Q: The target is a DUF5675 domain-containing protein from Vibrio algivorus: MPELPVYHLKRRYFGFGTFSDWYDVQGNLICNTVEQPWNNNEVGASCVKEGVYVISPFDSPSHGDVYILSAPQLGVTKTPEEGGTRSLCEIHVANTPSELKGCIAPGESFGVVNNQWAVVSSQKAFDKLKELLDNKPAILVIGKA

The starting design is a 78-residue minibinder: MTKKEQVQELLKEIESHGFEVEKRKKVTGDIYIATNKPKDIDILILLSNDDKINAPSSADPFPYVDIETEEIIKRFLN

Modelled complex:
């Protein structure tokens, strides 16, 4: 049985966004991330629930070659046709919470962009993350820091 | 007092309220992550390269940008 590599997303919740550290199992910090604030799992307006996700390569109509979250037990499916409460929750390039609708954006650090707390160097961080993930699925454990 | 010195005084005040502080030096400036797990409060502090202090708190809905350290103390620690 193949074992998927495990990563941990350690969230800090703010009223304007959710800011996280992405760790491997050795405790190495891989990148930072930004998400929308928690808003009661509201479609388009909230980060997703905490829990254990499978992330996998996905060809996003809007964002190209990205990763997508799946946890059917938490109501998160890849596509709307699979019937989840949430769907099309991707990991993709972006900087600010206002650019996101339930997706996760990686960055090389936290910063301020357009008067918003944000991640910076998102493309560079995402390229490194995709290289590490090697176009294969992984487990992402999303929880509070 | 320089902005750097102001941030150092702010960090002393934050630590006196039971926060643990991690420093990160990044291309965006100096970043400090202050955590108080018993109170469930996080503060992200950026002293940017243009000497602006940005210090949102999880206890306050506003993303304070270019804020004075006395205001941070007043809002977050009192």
């Amino acid at each position: 049985m193949p074992e998927l590599p495990v990563y941990h997303l350690k969230r800090r919740y703010f009223g304007f966004g959710t800011f996280s550290d992405w760790y491997d199992v050795q405790g190495n910090l891989i990148c930072n991330t930004v998400e929308q604030p928690w808003n009661n799992n509201e479609v388009g307006a909230s980060c997703v629930k905490e829990g254990v996700y499978v992330i996998s390569p996905f060809d996003s109509p809007s964002h190209g070659d990205v990763y997508i979250l799946s946890a059917p037990q938490l109501g998160v499916t890849k596509t709307p046709e699979e019937g989840g409460t949430r769907s099309l929750c991707e990991i993709h390039v972006a900087n600010t919470p206002s650019e996101l609708k339930g997706c996760i954006a990686p960055g090389e650090s936290f910063g301020v962009v357009n008067n918003q707390w944000a991640v910076v160097s998102s493309q560079k961080a995402f390229d490194k993350l995709k290289e590490l993930l090697d176009n294969k699925p992984a487990i992402l454990v999303i929880g509070k820091a | 007092m320089t902005k750097k010195e102001q941030v150092q005084e702010l960090l002393k005040e934050i630590e006196s309220h039971g926060f643990e502080v991690e420093k990160r030096k990044k291309v965006t400036g100096d970043i400090y992550i202050a955590t108080n797990k018993p109170k469930d409060i996080d503060i992200l502090i950026l002293l940017s390269n243009d000497d602006k202090i940005n210090a949102p708190s999880s206890a306050d809905p506003f993303p304070y940008v270019d804020i004075e350290t006395e205001e941070i103390i007043k809002r977050f620690l009192n």

How does it sit?

A: Its strands and loops cover a largely hydrophobic patch formed by the target's F14, F16, F110, V112 and W117. Binder residues I31, L44, L46, N54 and P56 lie against that patch, while R24, D40 and D42 form salt bridges with the target's D21, K144 and R12, respectively. All structures here are computed, as is every verdict on whether binding rises, falls or holds; nothing is measured.

Q: True or false: the mutation K26A weakens the binder's hold on the target.

A: False, it is predicted to bind more strongly. The binder's loop lysine rests against the target's S109, whereas alanine only grazes it. No new contact explains the gain, though shedding a long, flexible side chain with no salt bridge may help the loop settle. K26A is carried forward.

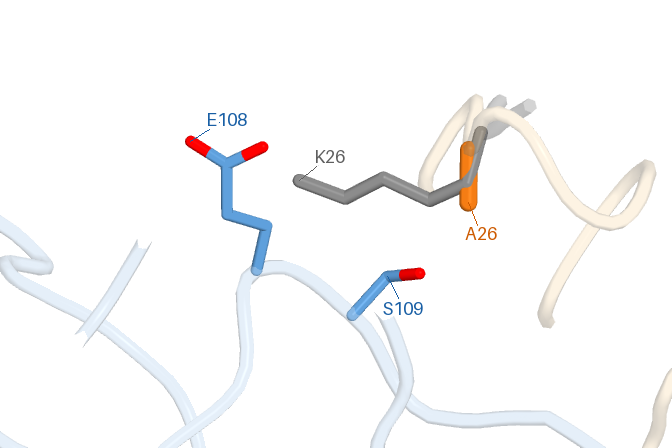
K26A near the target's E108 and S109, with the old side chain gray, the new one orange and target residues blue. These views use one predicted model apiece and draw its polar contacts as dashes; the text counts only contacts that most of the models share.

Q: Could you help me understand how T28V+S57M affects recognition of the target?

A: Predicted recognition looks essentially the same. Lacking threonine's hydroxyl, valine loses a loop hydrogen bond to the backbone of target F110, and the contact with G111, but still meets V120. M57 only skims the target's F14 and F16. Elsewhere, binder S58 gains a backbone hydrogen bond with target G15, and binder D42 and P63 reach target F14 and W117, which may offset the losses. Neither mutation is kept.

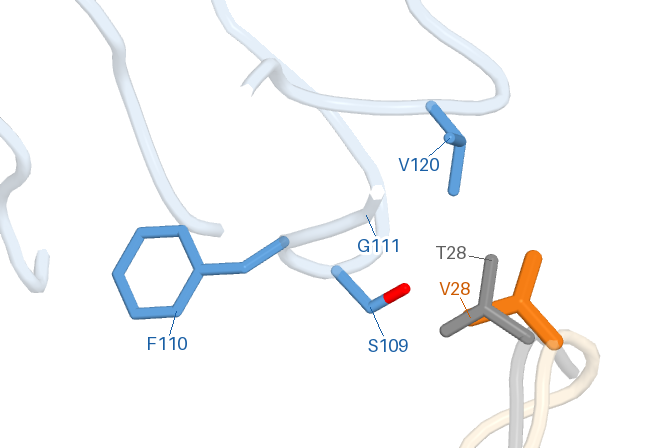
T28V beside the target's S109, F110, G111 and V120.

Q: Would swapping the best design so far for the L46V variant improve our hit?

A: No, the prediction is a setback. From the binder's third strand, leucine reaches the target's G111 and W117. The shorter valine meets only W117, and binder T28 also loses touch with G111. Leucine's length probably fills the space over that glycine, so it stays.

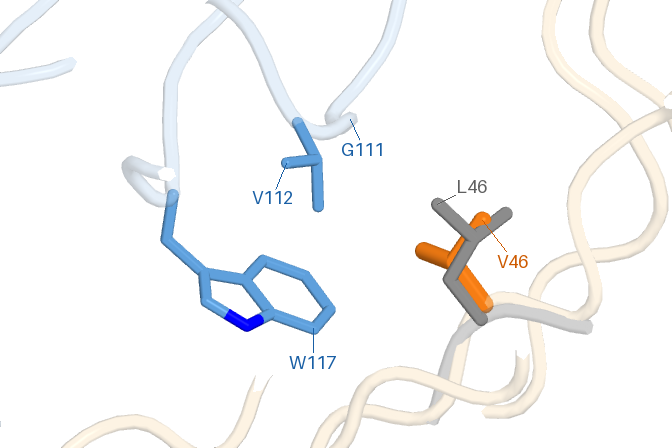
L46V with the target's G111, V112 and W117.

Q: Claim: I31K+I33V+D42L makes a better binder than the best design so far. Agree or disagree?

A: Disagree; it is predicted to bind far worse. Beforehand, the binder's strand residue I31 lies against target F110, while I33 and D42 flank target R12. The variant cannot be placed reliably, so its contacts are unknown. Putting a charge beside an aromatic ring and removing an acid near arginine could both hurt, but the mutations cannot be judged separately. All are dropped.

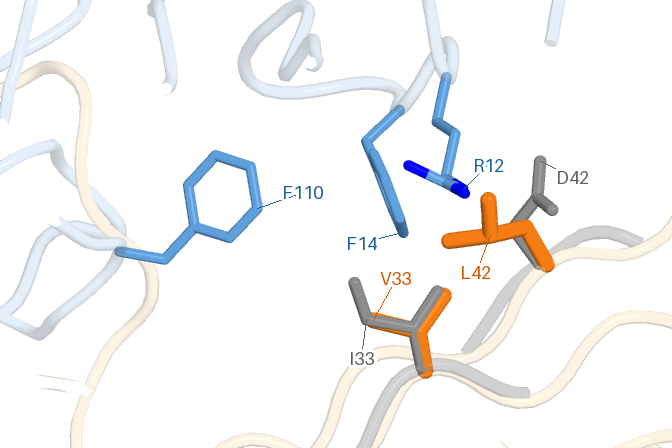
D42L and I33V near the target's R12, F14 and F110, with the variant laid onto the earlier design's pose.

Q: Tell me plainly whether K37A+L44G+N54Y helps or harms binding.

A: It harms predicted binding severely, and the modelled placement is too uncertain to read. Binder L44, in the third strand, had nestled among the target's F14, F19, F110 and W117, and N54, in the fourth, against V112 and W117. The loop residue K37 only brushed target A145. Glycine plausibly leaves a hole and loosens the strand, while tyrosine may crowd its site, but no single cause is isolated. None is kept.

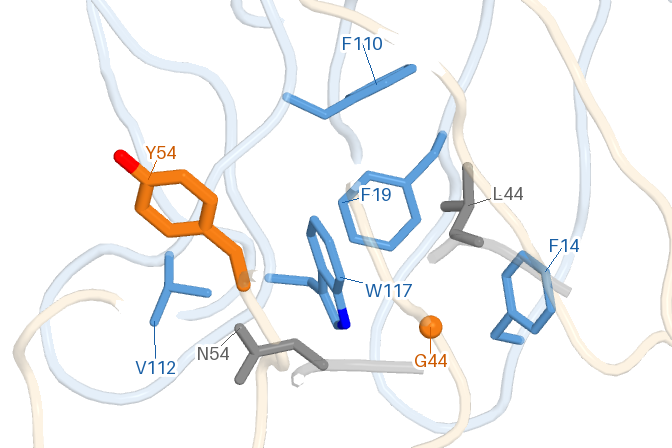
L44G and N54Y with the target's F14, F19, F110, V112 and W117.

Q: Compare the I31F variant with the best design so far: which binds more tightly?

A: The I31F variant, by prediction. In the binder's second strand, isoleucine touches the target's F110, while phenylalanine spans F110 and W117. The larger ring seems to suit these aromatic neighbours. The binder also gains backbone hydrogen bonds, from V27 to target S109 and from P63 to target W117. I31F is carried forward.

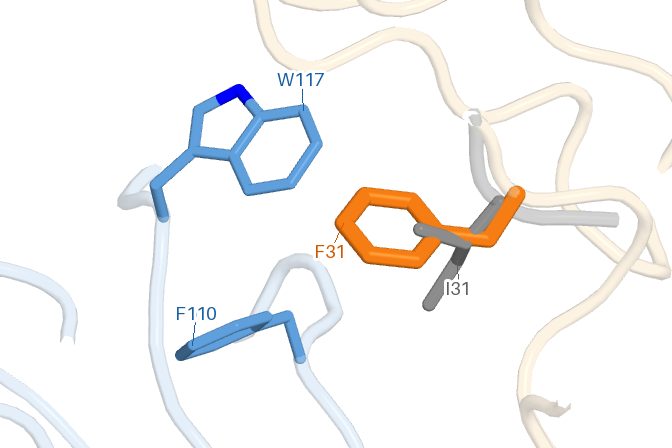
I31F beside the target's F110 and W117.

Q: True or false: K25S+F62N+V65T makes this a weaker binder.

A: False, its computed binding is stronger. All three sit in binder loops. T65 keeps valine's contact with target V112 and adds N115, perhaps because threonine has a similar shape with a polar side. S25 comes just within reach of target S109, and N62 is as marginal to target F16 as phenylalanine was. Binder P56 picks up target F14, while L44 loses target F19. The credit cannot be divided, and all three are carried forward.

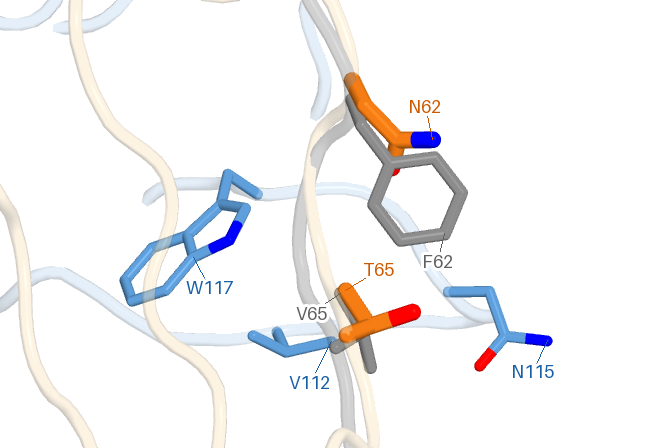
V65T and F62N with the target's V112, N115 and W117.

Q: I wonder what P61A does to recognition of the target.

A: Recognition suffers badly in the prediction. This loop proline only grazes the target's G15 and F16, and alanine makes no lasting contact. The larger changes lie nearby: binder P56 loses target F14, P63 its hydrogen bond to target W117, and T65 its contact with target V112. A salt bridge between binder D42 and target R12 does not make up for them. Position 61 may support the loop's shape, and proline stays.

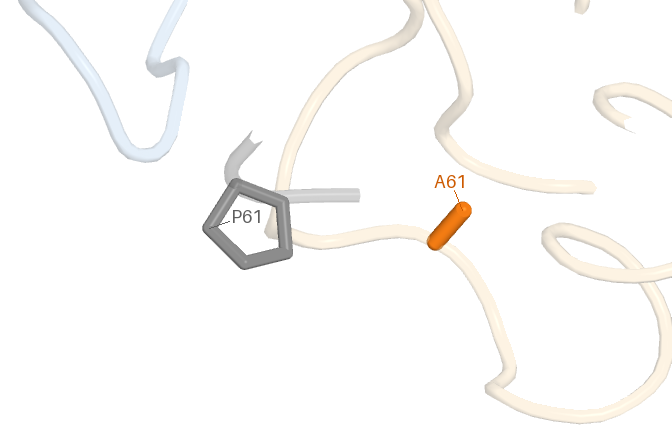
P61A, with the old binder laid onto the new pose and no target residue close enough to be drawn.

Q: Would moving from the best design so far to R24Q+T65S be an improvement?

A: No, it is a large predicted setback. The binder's Q24 escapes the like charge of target R12, hydrogen bonds to target D21 and N32, and touches L29, but gives up arginine's salt bridge with D21. S65, lacking threonine's methyl, leaves the target's V112 and N115. Binder L44 regains target F19, but the P56 contact with target F14 and the P63 bond to target W117 disappear. Either mutation could be responsible, and both are dropped.

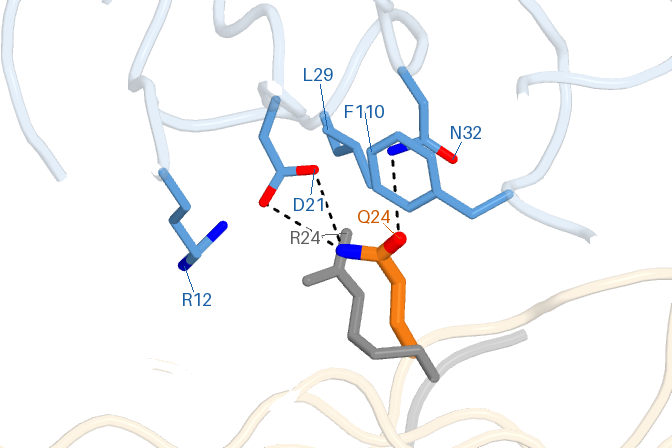
R24Q among the target's R12, D21, L29, N32 and F110.

Q: Claim: the D40N variant outbinds the best design so far. Agree or disagree?

A: Disagree; its expected binding is far worse. In the binder's third strand, the salt bridge to target K144 becomes a hydrogen bond from a neutral amide. Binder P56, P63 and T65 also lose their links to target F14, W117 and V112, although D42 pairs with target R12. Since asparagine is nearly the same size, the negative charge probably helps anchor the whole pose. D40 stays.

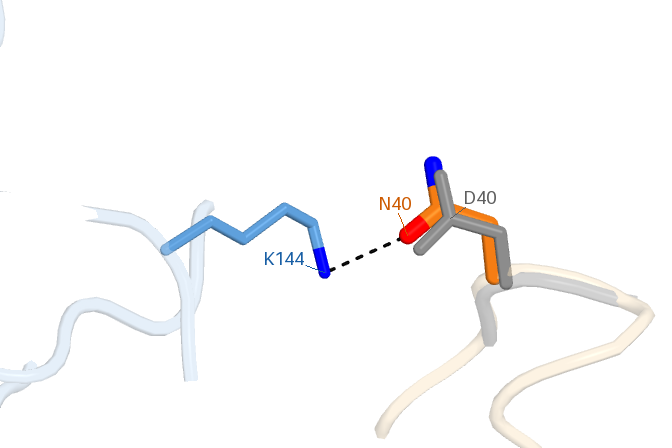
D40N beside the target's K144.

Q: Plainly, does P56A+P63G help or harm?

A: It helps, according to the prediction. In the binder's fourth strand, A56 still meets the target's F14 and F16 but no longer W117. In the following loop, G63 retains only a light touch on F16 and W117, and the backbone hydrogen bond to W117 now comes from binder Y64. Removing the prolines may let the backbone fit more comfortably, though neither change is tested alone. Both are carried forward.

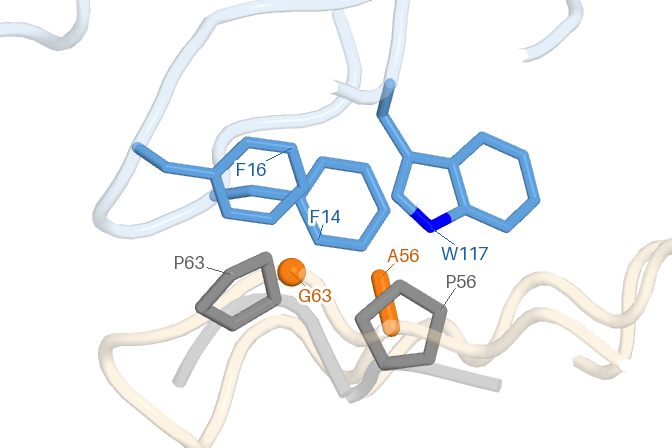
P56A and P63G with the target's F14, F16 and W117.

Q: Which holds the target more tightly, the A26S+L44K variant or the best design so far?

A: The best design so far, by a wide predicted margin. The binder's S26 lies against target R12, where alanine had skimmed S109. K44 keeps target W117 but loses F14. Burying a charge among aromatic rings is the likelier problem, although the serine may contribute. Neither is kept.

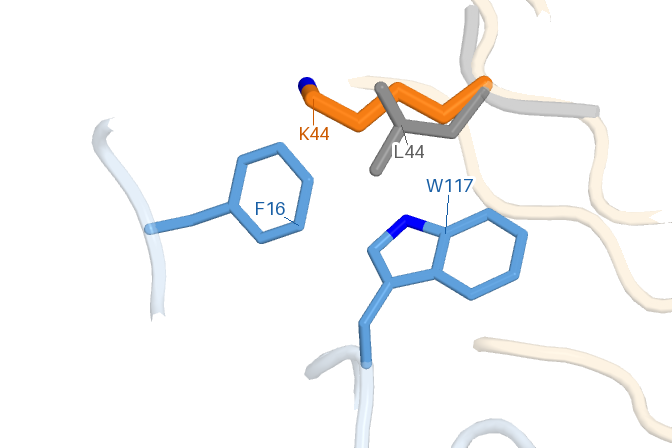
L44K near the target's F16 and W117, with the old binder laid onto the new pose.

Q: True or false: P61V weakens binding.

A: False; predicted binding barely shifts. Like proline, valine just brushes the target's G15 and F16. So this binder loop does not strictly need proline. Valine may supply bulk or stiffness that alanine lacked, or the intervening mutations may have made the loop more tolerant. P61 is retained.

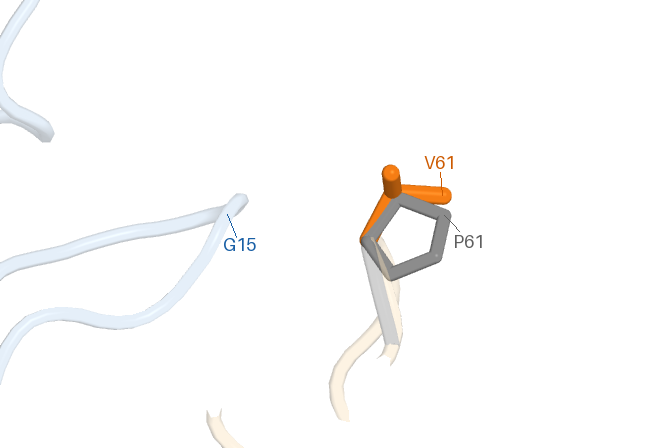
P61V near the target's G15.

Q: Help me understand the effect of F31K+N54L on recognition.

A: Modelled recognition suffers greatly. The binder's K31 still touches target F110 and hydrogen bonds to N32, but loses W117, while L54 meets target V112 and W117 much as asparagine did. Binder V27 and T28 lose their hydrogen bonds to target S109 and F110. Gains elsewhere, including binder D42 pairing with target R12, do not compensate. Replacing the ring with a charge may unseat the neighbouring loop, though leucine cannot be cleared. Both are dropped.

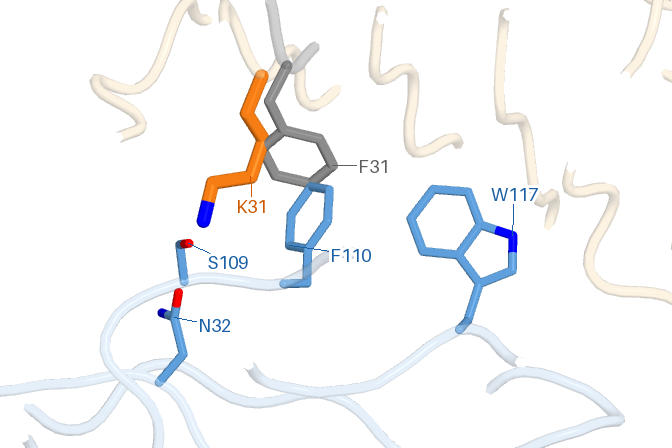
F31K with the target's N32, S109, F110 and W117.

Q: Would trading the best design so far for T28V+A55W+G63W improve our hit?

A: No, the computed result is a large setback. The binder's V28 again forfeits the hydrogen bond to target F110. W63 spreads over the target's F16, N115, Q116 and W117, yet the backbone bonds from binder positions 55 and 64 to W117 vanish, as does that from V27 to target S109. T28V was tolerated in an earlier combination, so the bulky tryptophans are plausible suspects, perhaps pushing the backbone away. None is kept.

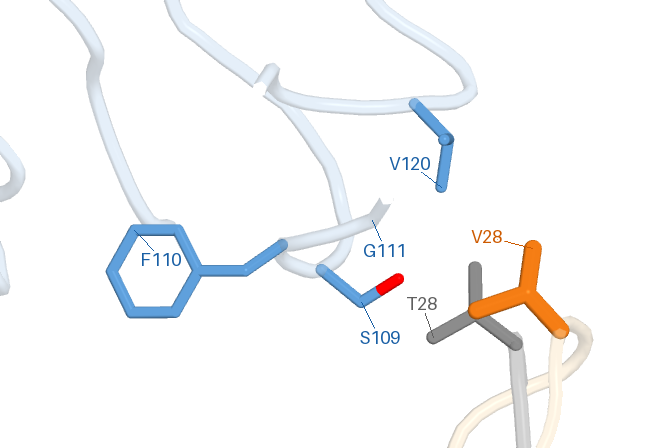
T28V next to the target's S109, F110, G111 and V120.

Q: Claim: L44F binds better than the best design so far. Agree or disagree?

A: Disagree; the two are predicted to be about equal. Phenylalanine keeps leucine's contacts with the target's F14 and W117 and adds R12, F19 and F110. The site evidently has room for a ring, but the contacts do not explain why it brings no gain. L44 stays.

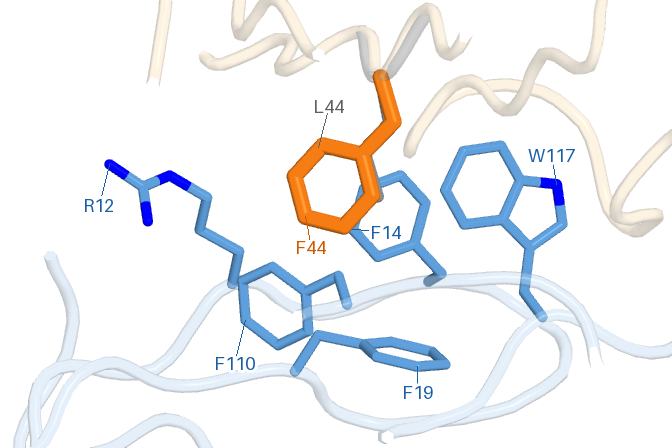
L44F among the target's R12, F14, F19, F110 and W117.

Q: Which design comes out best overall?

A: The one combining K25S+K26A+I31F+P56A+F62N+P63G+V65T. It is predicted to bind far better than the start, with a confidently modelled interface. Its sequence is: MTKKEQVQELLKEIESHGFEVEKRSAVTGDFYIATNKPKDIDILILLSNDDKINAASSADPNGYTDIETEEIIKRFLN

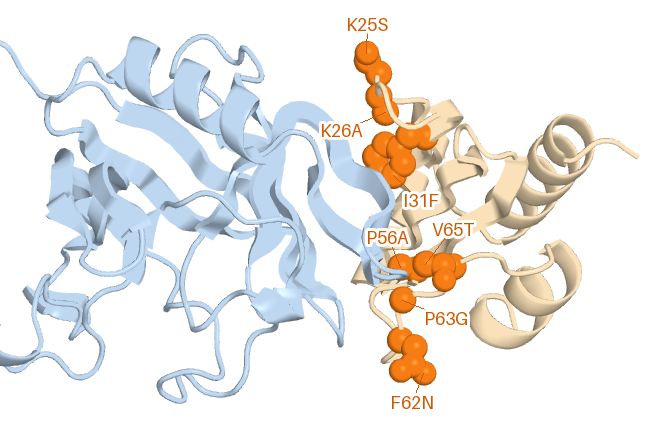
The final complex, with the target pale blue, the binder pale orange and side chains that differ from the start as orange spheres.

Q: What does this target want from a binder?

A: The predictions favor hydrophobic cover for the target's F14, F110, G111 and W117: phenylalanine at binder position 31, leucine or phenylalanine at 44, and leucine rather than valine at 46. They also favor an acid at binder position 40, facing target K144. The best design keeps R24 paired with target D21 and T65 against target V112 and N115, though neither is tested alone.

Around that core, the predictions favor small residues at binder positions 26, 56 and 63, proline or valine at 61, and backbone hydrogen bonds to target S109 and W117. They argue against neutralising D40, shortening L46 or putting alanine at 61. Less certainly, since these come from combined steps, they suggest avoiding lysine at 31 or 44, glycine at 44, and tryptophans at 55 and 63.